User: The target is excinuclease ABC subunit C, from the Bacteroidota/Chlorobiota group.

Target sequence: MAHSVYILQSEENGRYCVGRSQNPERRVEHHNSTSTGFTARCRPWRLVFQQEFSTKDEAIQAEKLLKGWKSRKMTRYVVEGTIDLEERIGDT

Starting minibinder: DEEEDPEDDALFKAFIARLTRVTKVSLRILTRLDGIMDDIDRERRAAGRPFTPADLARLIDRLRATDPPSASLTASQYETLREIAAEQ

Every structure and binding effect here is computed, not measured.

The first mutant has valine in place of the binder's Thr20, threonine in place of Ser26 and leucine in place of Arg49. Thr20, in helix 1, lies against target Arg88 and hydrogen-bonds to it through its backbone, while the other two sit in loops without lasting target contact. What happens?

Advisor: Predicted affinity rises, and this mutant becomes the reference. Val20 grazes target Thr82, Thr26 grazes target Arg88 and Asp91, and Leu49 stays clear. The binder's Asp34 and Asp38 gain salt bridges to target Lys73, though its Phe12 and Ile16 leave target Met74. This comparison cannot separate the three swaps.

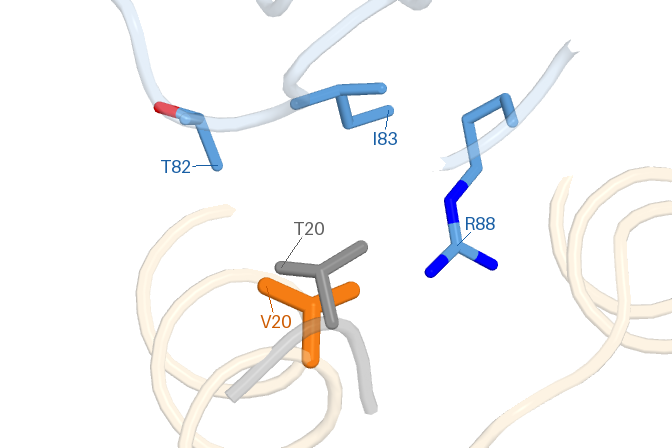
Valine in place of Thr20, with the old side chain gray, the new one orange, and target Thr82, Ile83 and Arg88 blue. Each close-up shows one of several predicted models, with close polar atoms joined by dashes; the text follows the consensus of the predictions, so the two can differ.

User: What about methionine in place of Ile16, a helix 1 residue resting on target Tyr77 and Ile83?

Advisor: It ranks lower, so Ile16 stays. Methionine keeps target Tyr77 and reaches Met74 but gives up Ile83. Branched isoleucine may fit this hydrophobic patch better than a longer, more flexible chain.

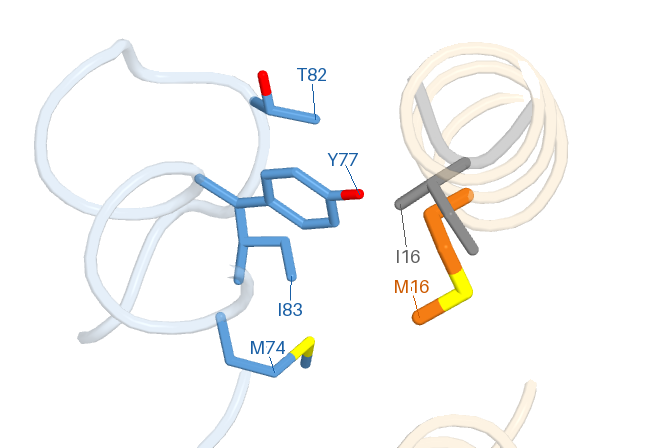
Methionine in place of Ile16, beside target Met74, Tyr77, Thr82 and Ile83.

User: Phe12, in the same helix, touches target Lys73 and Tyr77. How does tryptophan in place of Phe12 fare?

Advisor: The mutant ranks higher and is the new reference. Trp12 keeps only target Lys73, and the binder shifts. Its Ile16 regains target Met74, and the backbones of its Lys13 and Val20 hydrogen-bond to target Tyr77 and Arg88 respectively, while a few other contacts go. The larger ring probably helps by reseating helix 1.

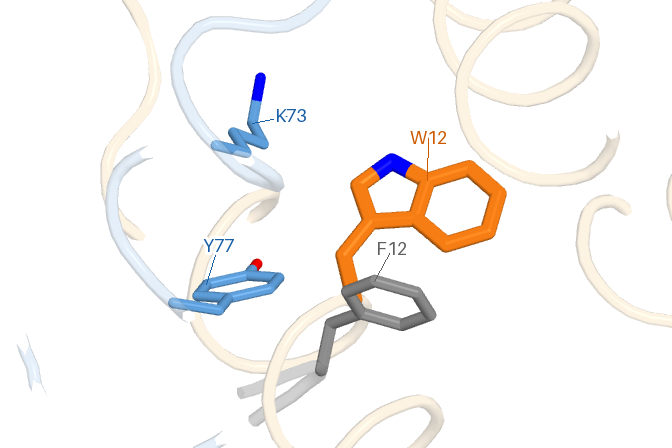
Tryptophan in place of Phe12, with target Lys73 and Tyr77.

User: And alanine in place of Val25, a binder loop residue whose backbone hydrogen-bonds to target Arg88?

Advisor: Predicted affinity falls sharply. Ala25 only brushes that arginine, and the binder's Thr23 loses its backbone bond to it too. The valine side chain may hold the loop in a shape that presents both backbone groups to the target.

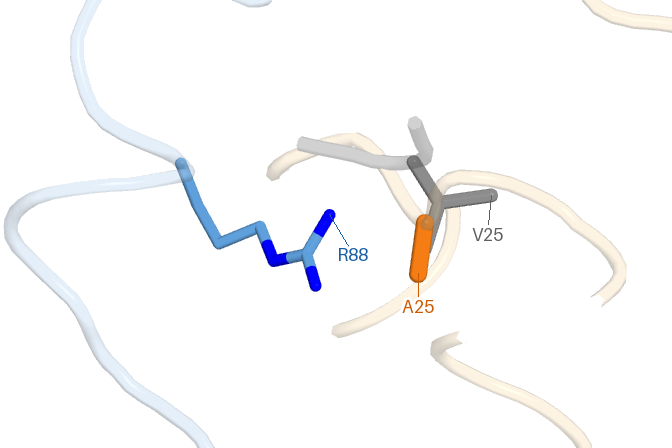
Alanine in place of Val25, next to target Arg88.

User: In the reference, the backbone of Val20 also bonds to target Arg88. What does threonine in place of Val20 do by itself?

Advisor: This return to the starting residue ranks far lower. Thr20 keeps the bond, but the binder's Thr23, Thr26 and Leu27 lose contacts with target Arg88, Gly90 and Leu85 respectively. Threonine is shaped like valine with a hydroxyl replacing a methyl, so nonpolar character here seems to help seat the neighboring loop.

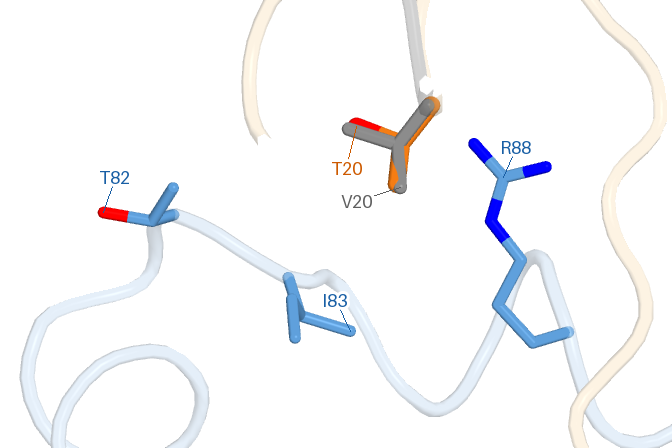
Threonine in place of Val20, near target Thr82, Ile83 and Arg88.

User: The next mutant has glutamate in place of Asp9, glutamate in place of Asp39 and leucine in place of the binder's Gln77. Asp9, in helix 1, makes a salt bridge with target Arg76 and hydrogen-bonds to target Tyr77. The others, in helices 2 and 4, have no stable target partner.

Advisor: It ranks far lower, and the binder cannot be placed reliably, so there are no new contacts to read. Glutamate's extra length might upset the polar contacts at position 9, but the other swaps could also be responsible.

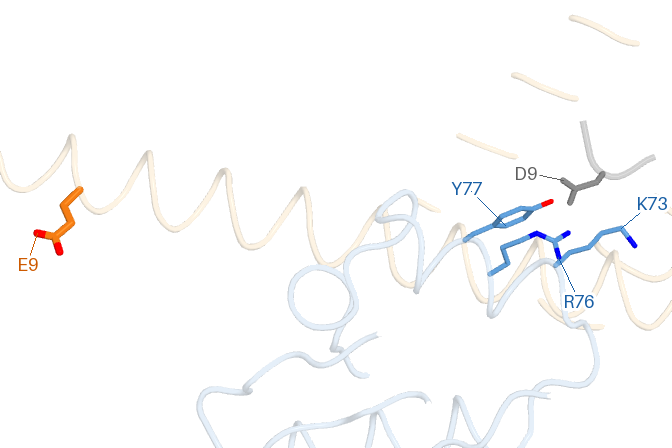
Glutamate in place of Asp9, overlaid on the reference pose, with target Lys73, Arg76 and Tyr77.

User: How about isoleucine in place of Leu30, which sits in helix 2 against target Met74 and Ile83?

Advisor: Predicted affinity falls steeply, and the binding arrangement becomes uncertain. The two residues are equal in size and both nonpolar, which points to shape. Branching next to the backbone may fit poorly between this helix and the target.

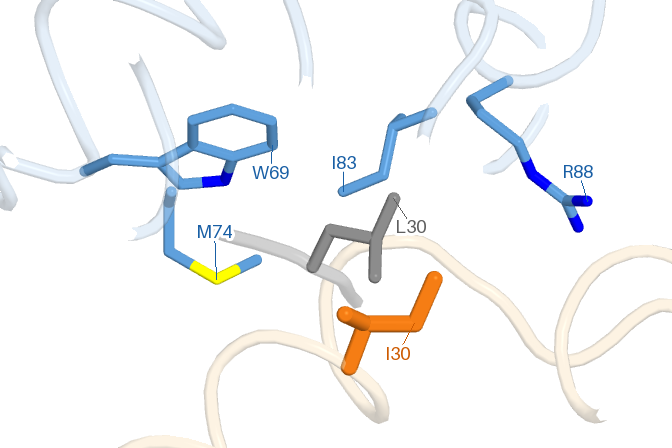
Isoleucine in place of Leu30, among target Trp69, Met74, Ile83 and Arg88.

User: Take alanine in place of Asp9, threonine in place of Val20 and asparagine in place of Thr26. On the target, Asp9 engages Arg76 and Tyr77, Val20 bonds to Arg88, and Thr26 lies against Gly90 and Thr92, hydrogen-bonding to the latter's backbone.

Advisor: The combination ranks lower. Ala9 loses the salt bridge and only skims target Tyr77, Asn26 rests on target Asp91 and Thr92 without the hydrogen bond, and Thr20 adds a bond to the backbone of target Thr82. The drop is smaller than with Thr20 alone, so the other two swaps are not necessarily harmful.

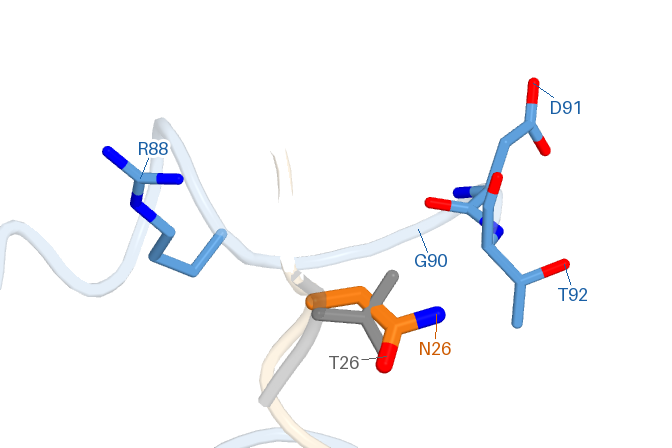
Asparagine in place of Thr26, with target Arg88, Gly90, Asp91 and Thr92.

User: What of isoleucine in place of Arg28, histidine in place of Asp38 and glutamine in place of Ala57? In helix 2, Arg28 touches target Asp91 and Thr92, and Asp38 touches target Lys70. Ala57, in helix 3, is off the interface.

Advisor: Predicted affinity rises, and all three swaps enter the reference. Ile28 keeps target Asp91, His38 keeps target Lys70, and Gln57 remains uninvolved. The binder's Leu30 gains target Arg88, while its Leu27 leaves target Trp69. These modest changes neither explain the gain nor single out a swap.

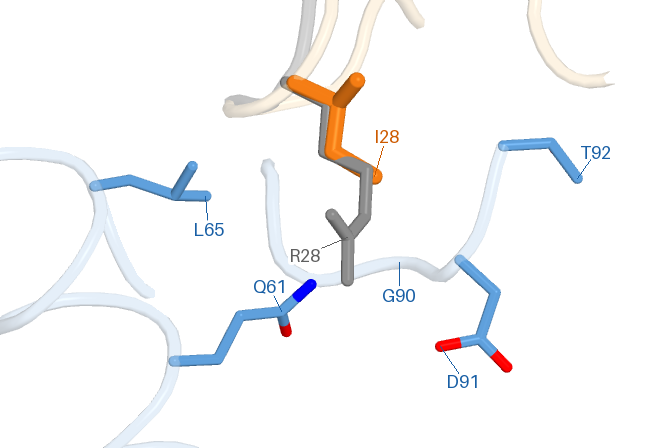
Isoleucine in place of Arg28, with target Gln61, Leu65, Gly90, Asp91 and Thr92.

User: Next come proline in place of Lys24, valine in place of Ile29 and valine in place of His38. Lys24, in the loop, grazes target Arg88. In helix 2, Ile29 grazes target Thr92 and His38 leans on target Lys70.

Advisor: This mutant ranks much lower. Pro24 still brushes target Arg88, Val29 has no lasting contact, and Val38 touches target Lys70 and Ser71. The binder's Thr31 loses target Leu65. Proline may distort the loop, though its effect is not isolated.

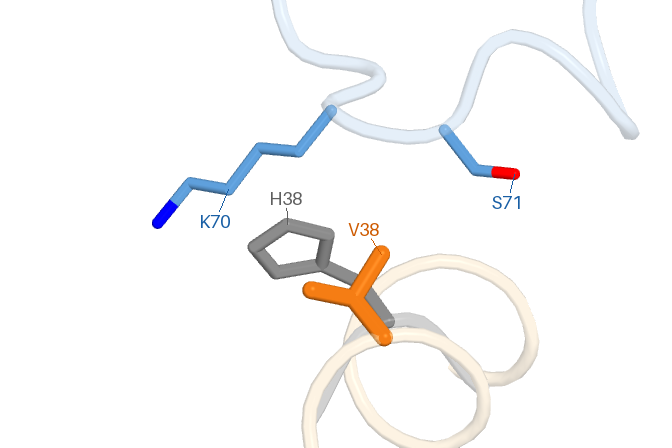
Valine in place of His38, beside target Lys70 and Ser71.

User: Consider lysine in place of Asp1, tyrosine in place of Val20 and valine in place of Ile29. Asp1, at the binder's tip, pairs with target Arg72, Val20 touches and bonds to target Arg88, and Ile29 skims target Thr92.

Advisor: Predicted affinity falls a long way. Tyr20 keeps target Arg88 and adds Ile83 and Asp84, hydrogen-bonding to the latter's backbone. However, Lys1 and Val29 disengage, and the binder's Thr26 and Leu27 lose target Gly90 and Ala62 respectively. Reversing a charge beside an arginine could be costly, and the bulky ring may displace its neighbors.

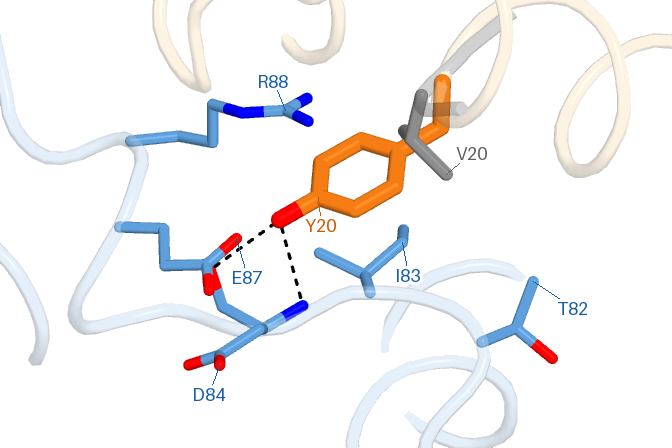
Tyrosine in place of Val20, with target Thr82, Ile83, Asp84, Glu87 and Arg88.

User: What happens with lysine in place of Glu4, leucine in place of Ile28 and leucine in place of Met37? Glu4, in the opening loop, touches target Lys73 and forms a salt bridge with target Arg76. In helix 2, Ile28 meets target Asp91 and Met37 meets target Met74.

Advisor: The mutant ranks far lower, with no dependable model of the complex. Lysine would bring positive charge to an already positive patch, a plausible cause, but either leucine may contribute.

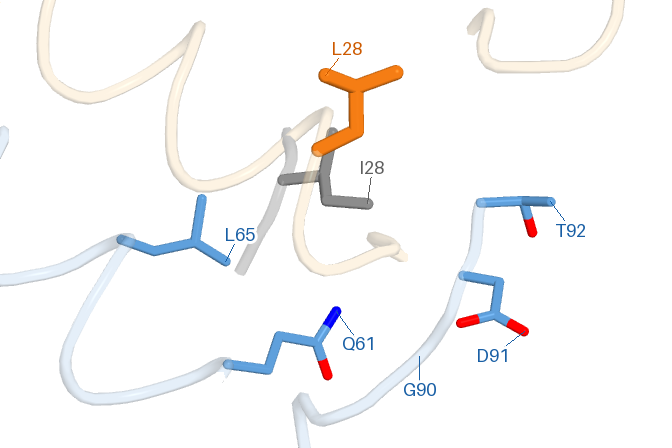
Leucine in place of Ile28, overlaid on the reference pose, with target Gln61, Leu65, Gly90, Asp91 and Thr92.

User: And tryptophan in place of Leu30, which now lies against target Met74 and Arg88?

Advisor: Predicted affinity falls heavily, and the binder's position is unresolved. The ring is probably too large for the space. Together with the isoleucine mutant, this suggests a site that needs leucine's shape as well as its hydrophobicity.

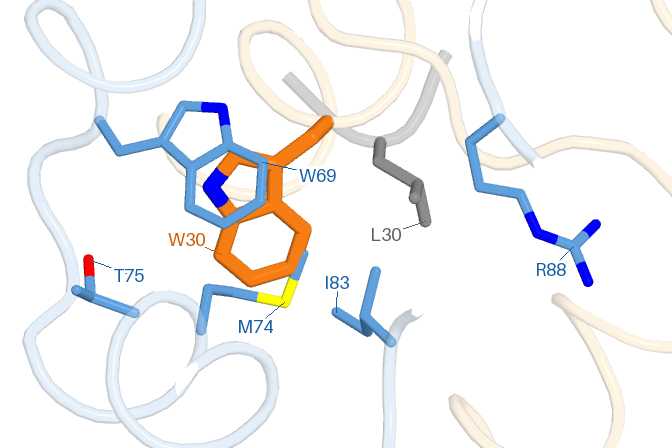
Tryptophan in place of Leu30, overlaid on the reference pose, amid target Trp69, Met74, Thr75, Ile83 and Arg88.

User: Thr31, in helix 2, touches target Leu65 and Trp69 and hydrogen-bonds to the tryptophan. What does leucine in place of Thr31 do?

Advisor: It ranks much lower. Leu31 touches both target residues and adds Gly68, but the hydrogen bond is gone, and the binder's Thr26 and Leu27 lose target Gly90 and Ala62. A small hydroxyl-bearing residue likely satisfies the tryptophan while letting the helix sit close.

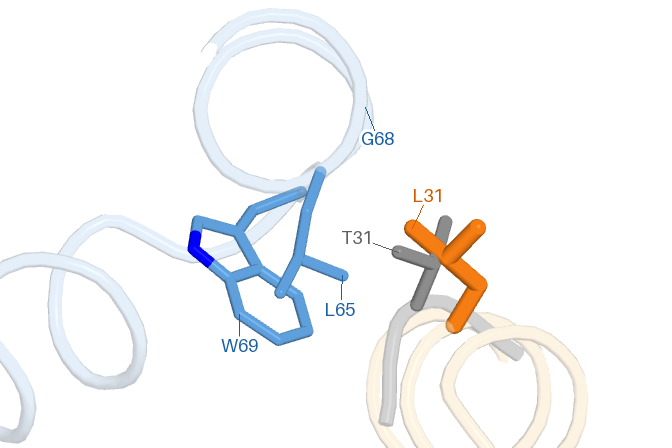
Leucine in place of Thr31, against target Leu65, Gly68 and Trp69.

User: How about tyrosine in place of Glu4, lysine in place of Ile16 and alanine in place of Thr23? Glu4 engages target Lys73 and Arg76, Ile16 covers target Met74, Tyr77 and Ile83, and the loop backbone at Thr23 bonds to target Arg88.

Advisor: Predicted affinity falls greatly, leaving no trustworthy placement of the binder. Lysine would put a charge on a hydrophobic patch, and tyrosine cannot keep the salt bridge. Either could matter, as could the loop swap.

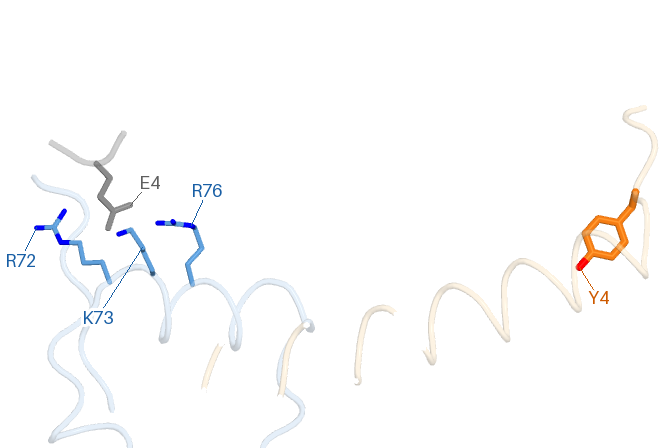
Tyrosine in place of Glu4, overlaid on the reference pose, near target Arg72, Lys73 and Arg76.

User: Another mutant has serine in place of Glu4, isoleucine in place of Lys13 and glutamine in place of Val20. Glu4 meets target Lys73 and Arg76, and Val20 meets target Arg88. Lys13, in helix 1, touches and bonds to target Tyr77 and pairs with target Glu80.

Advisor: It ranks far lower, and the modelled complex is too uncertain to interpret. Removing two salt bridges and making position 20 polar are both plausible costs, but their shares are unknown.

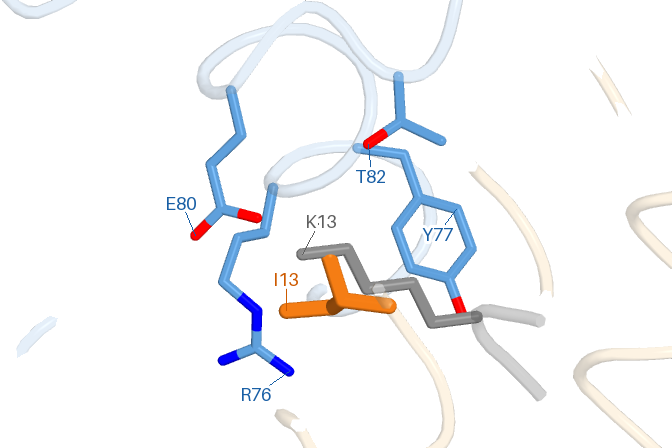
Isoleucine in place of Lys13, with target Arg76, Tyr77, Glu80 and Thr82.

User: Which design ranks highest overall, and what does this target want from a binder?

Advisor: The best design carries Trp12, Val20, Thr26, Ile28, His38, Leu49 and Gln57. Its predicted affinity is far above that of the start, and its interface is modelled with confidence.

Final sequence: DEEEDPEDDALWKAFIARLVRVTKVTLIILTRLDGIMHDIDRERRAAGLPFTPADLQRLIDRLRATDPPSASLTASQYETLREIAAEQ

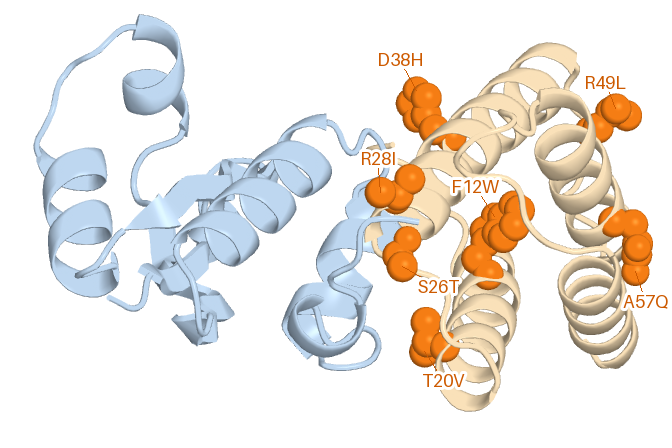
The whole final complex, with the target pale blue, the binder pale orange and the side chains that differ from the start as orange spheres.

The predictions favor a closely fitted hydrophobic center, with the binder's Ile16, Leu27, Leu30 and Met37 covering the target surface around Leu65, Met74, Tyr77, Ile83 and Leu85. Single swaps support a large aromatic ring at binder position 12, isoleucine at 16, valine at 20 and 25, leucine at 30 and a small hydrogen-bonding threonine at 31. The valines appear to help the binder's backbone gather around target Arg88.

Around that center, the favored design has complementary charges, although no single swap tests them. Its Asp1, Glu4, Asp9 and Asp41 face the target's basic patch of Arg72, Lys73 and Arg76, and its Lys13 pairs with target Glu80. Its Asp34 also hydrogen-bonds to the target backbone at Lys70 and Ser71.

The predictions disfavor a flexible methionine at binder position 16, a polar residue at 20, a smaller one at 25, altered branching or extra bulk at 30, and a larger nonpolar residue at 31. More tentatively, since the evidence comes from combined swaps, they disfavor positive charge opposite the target's basic patch or on its hydrophobic surface.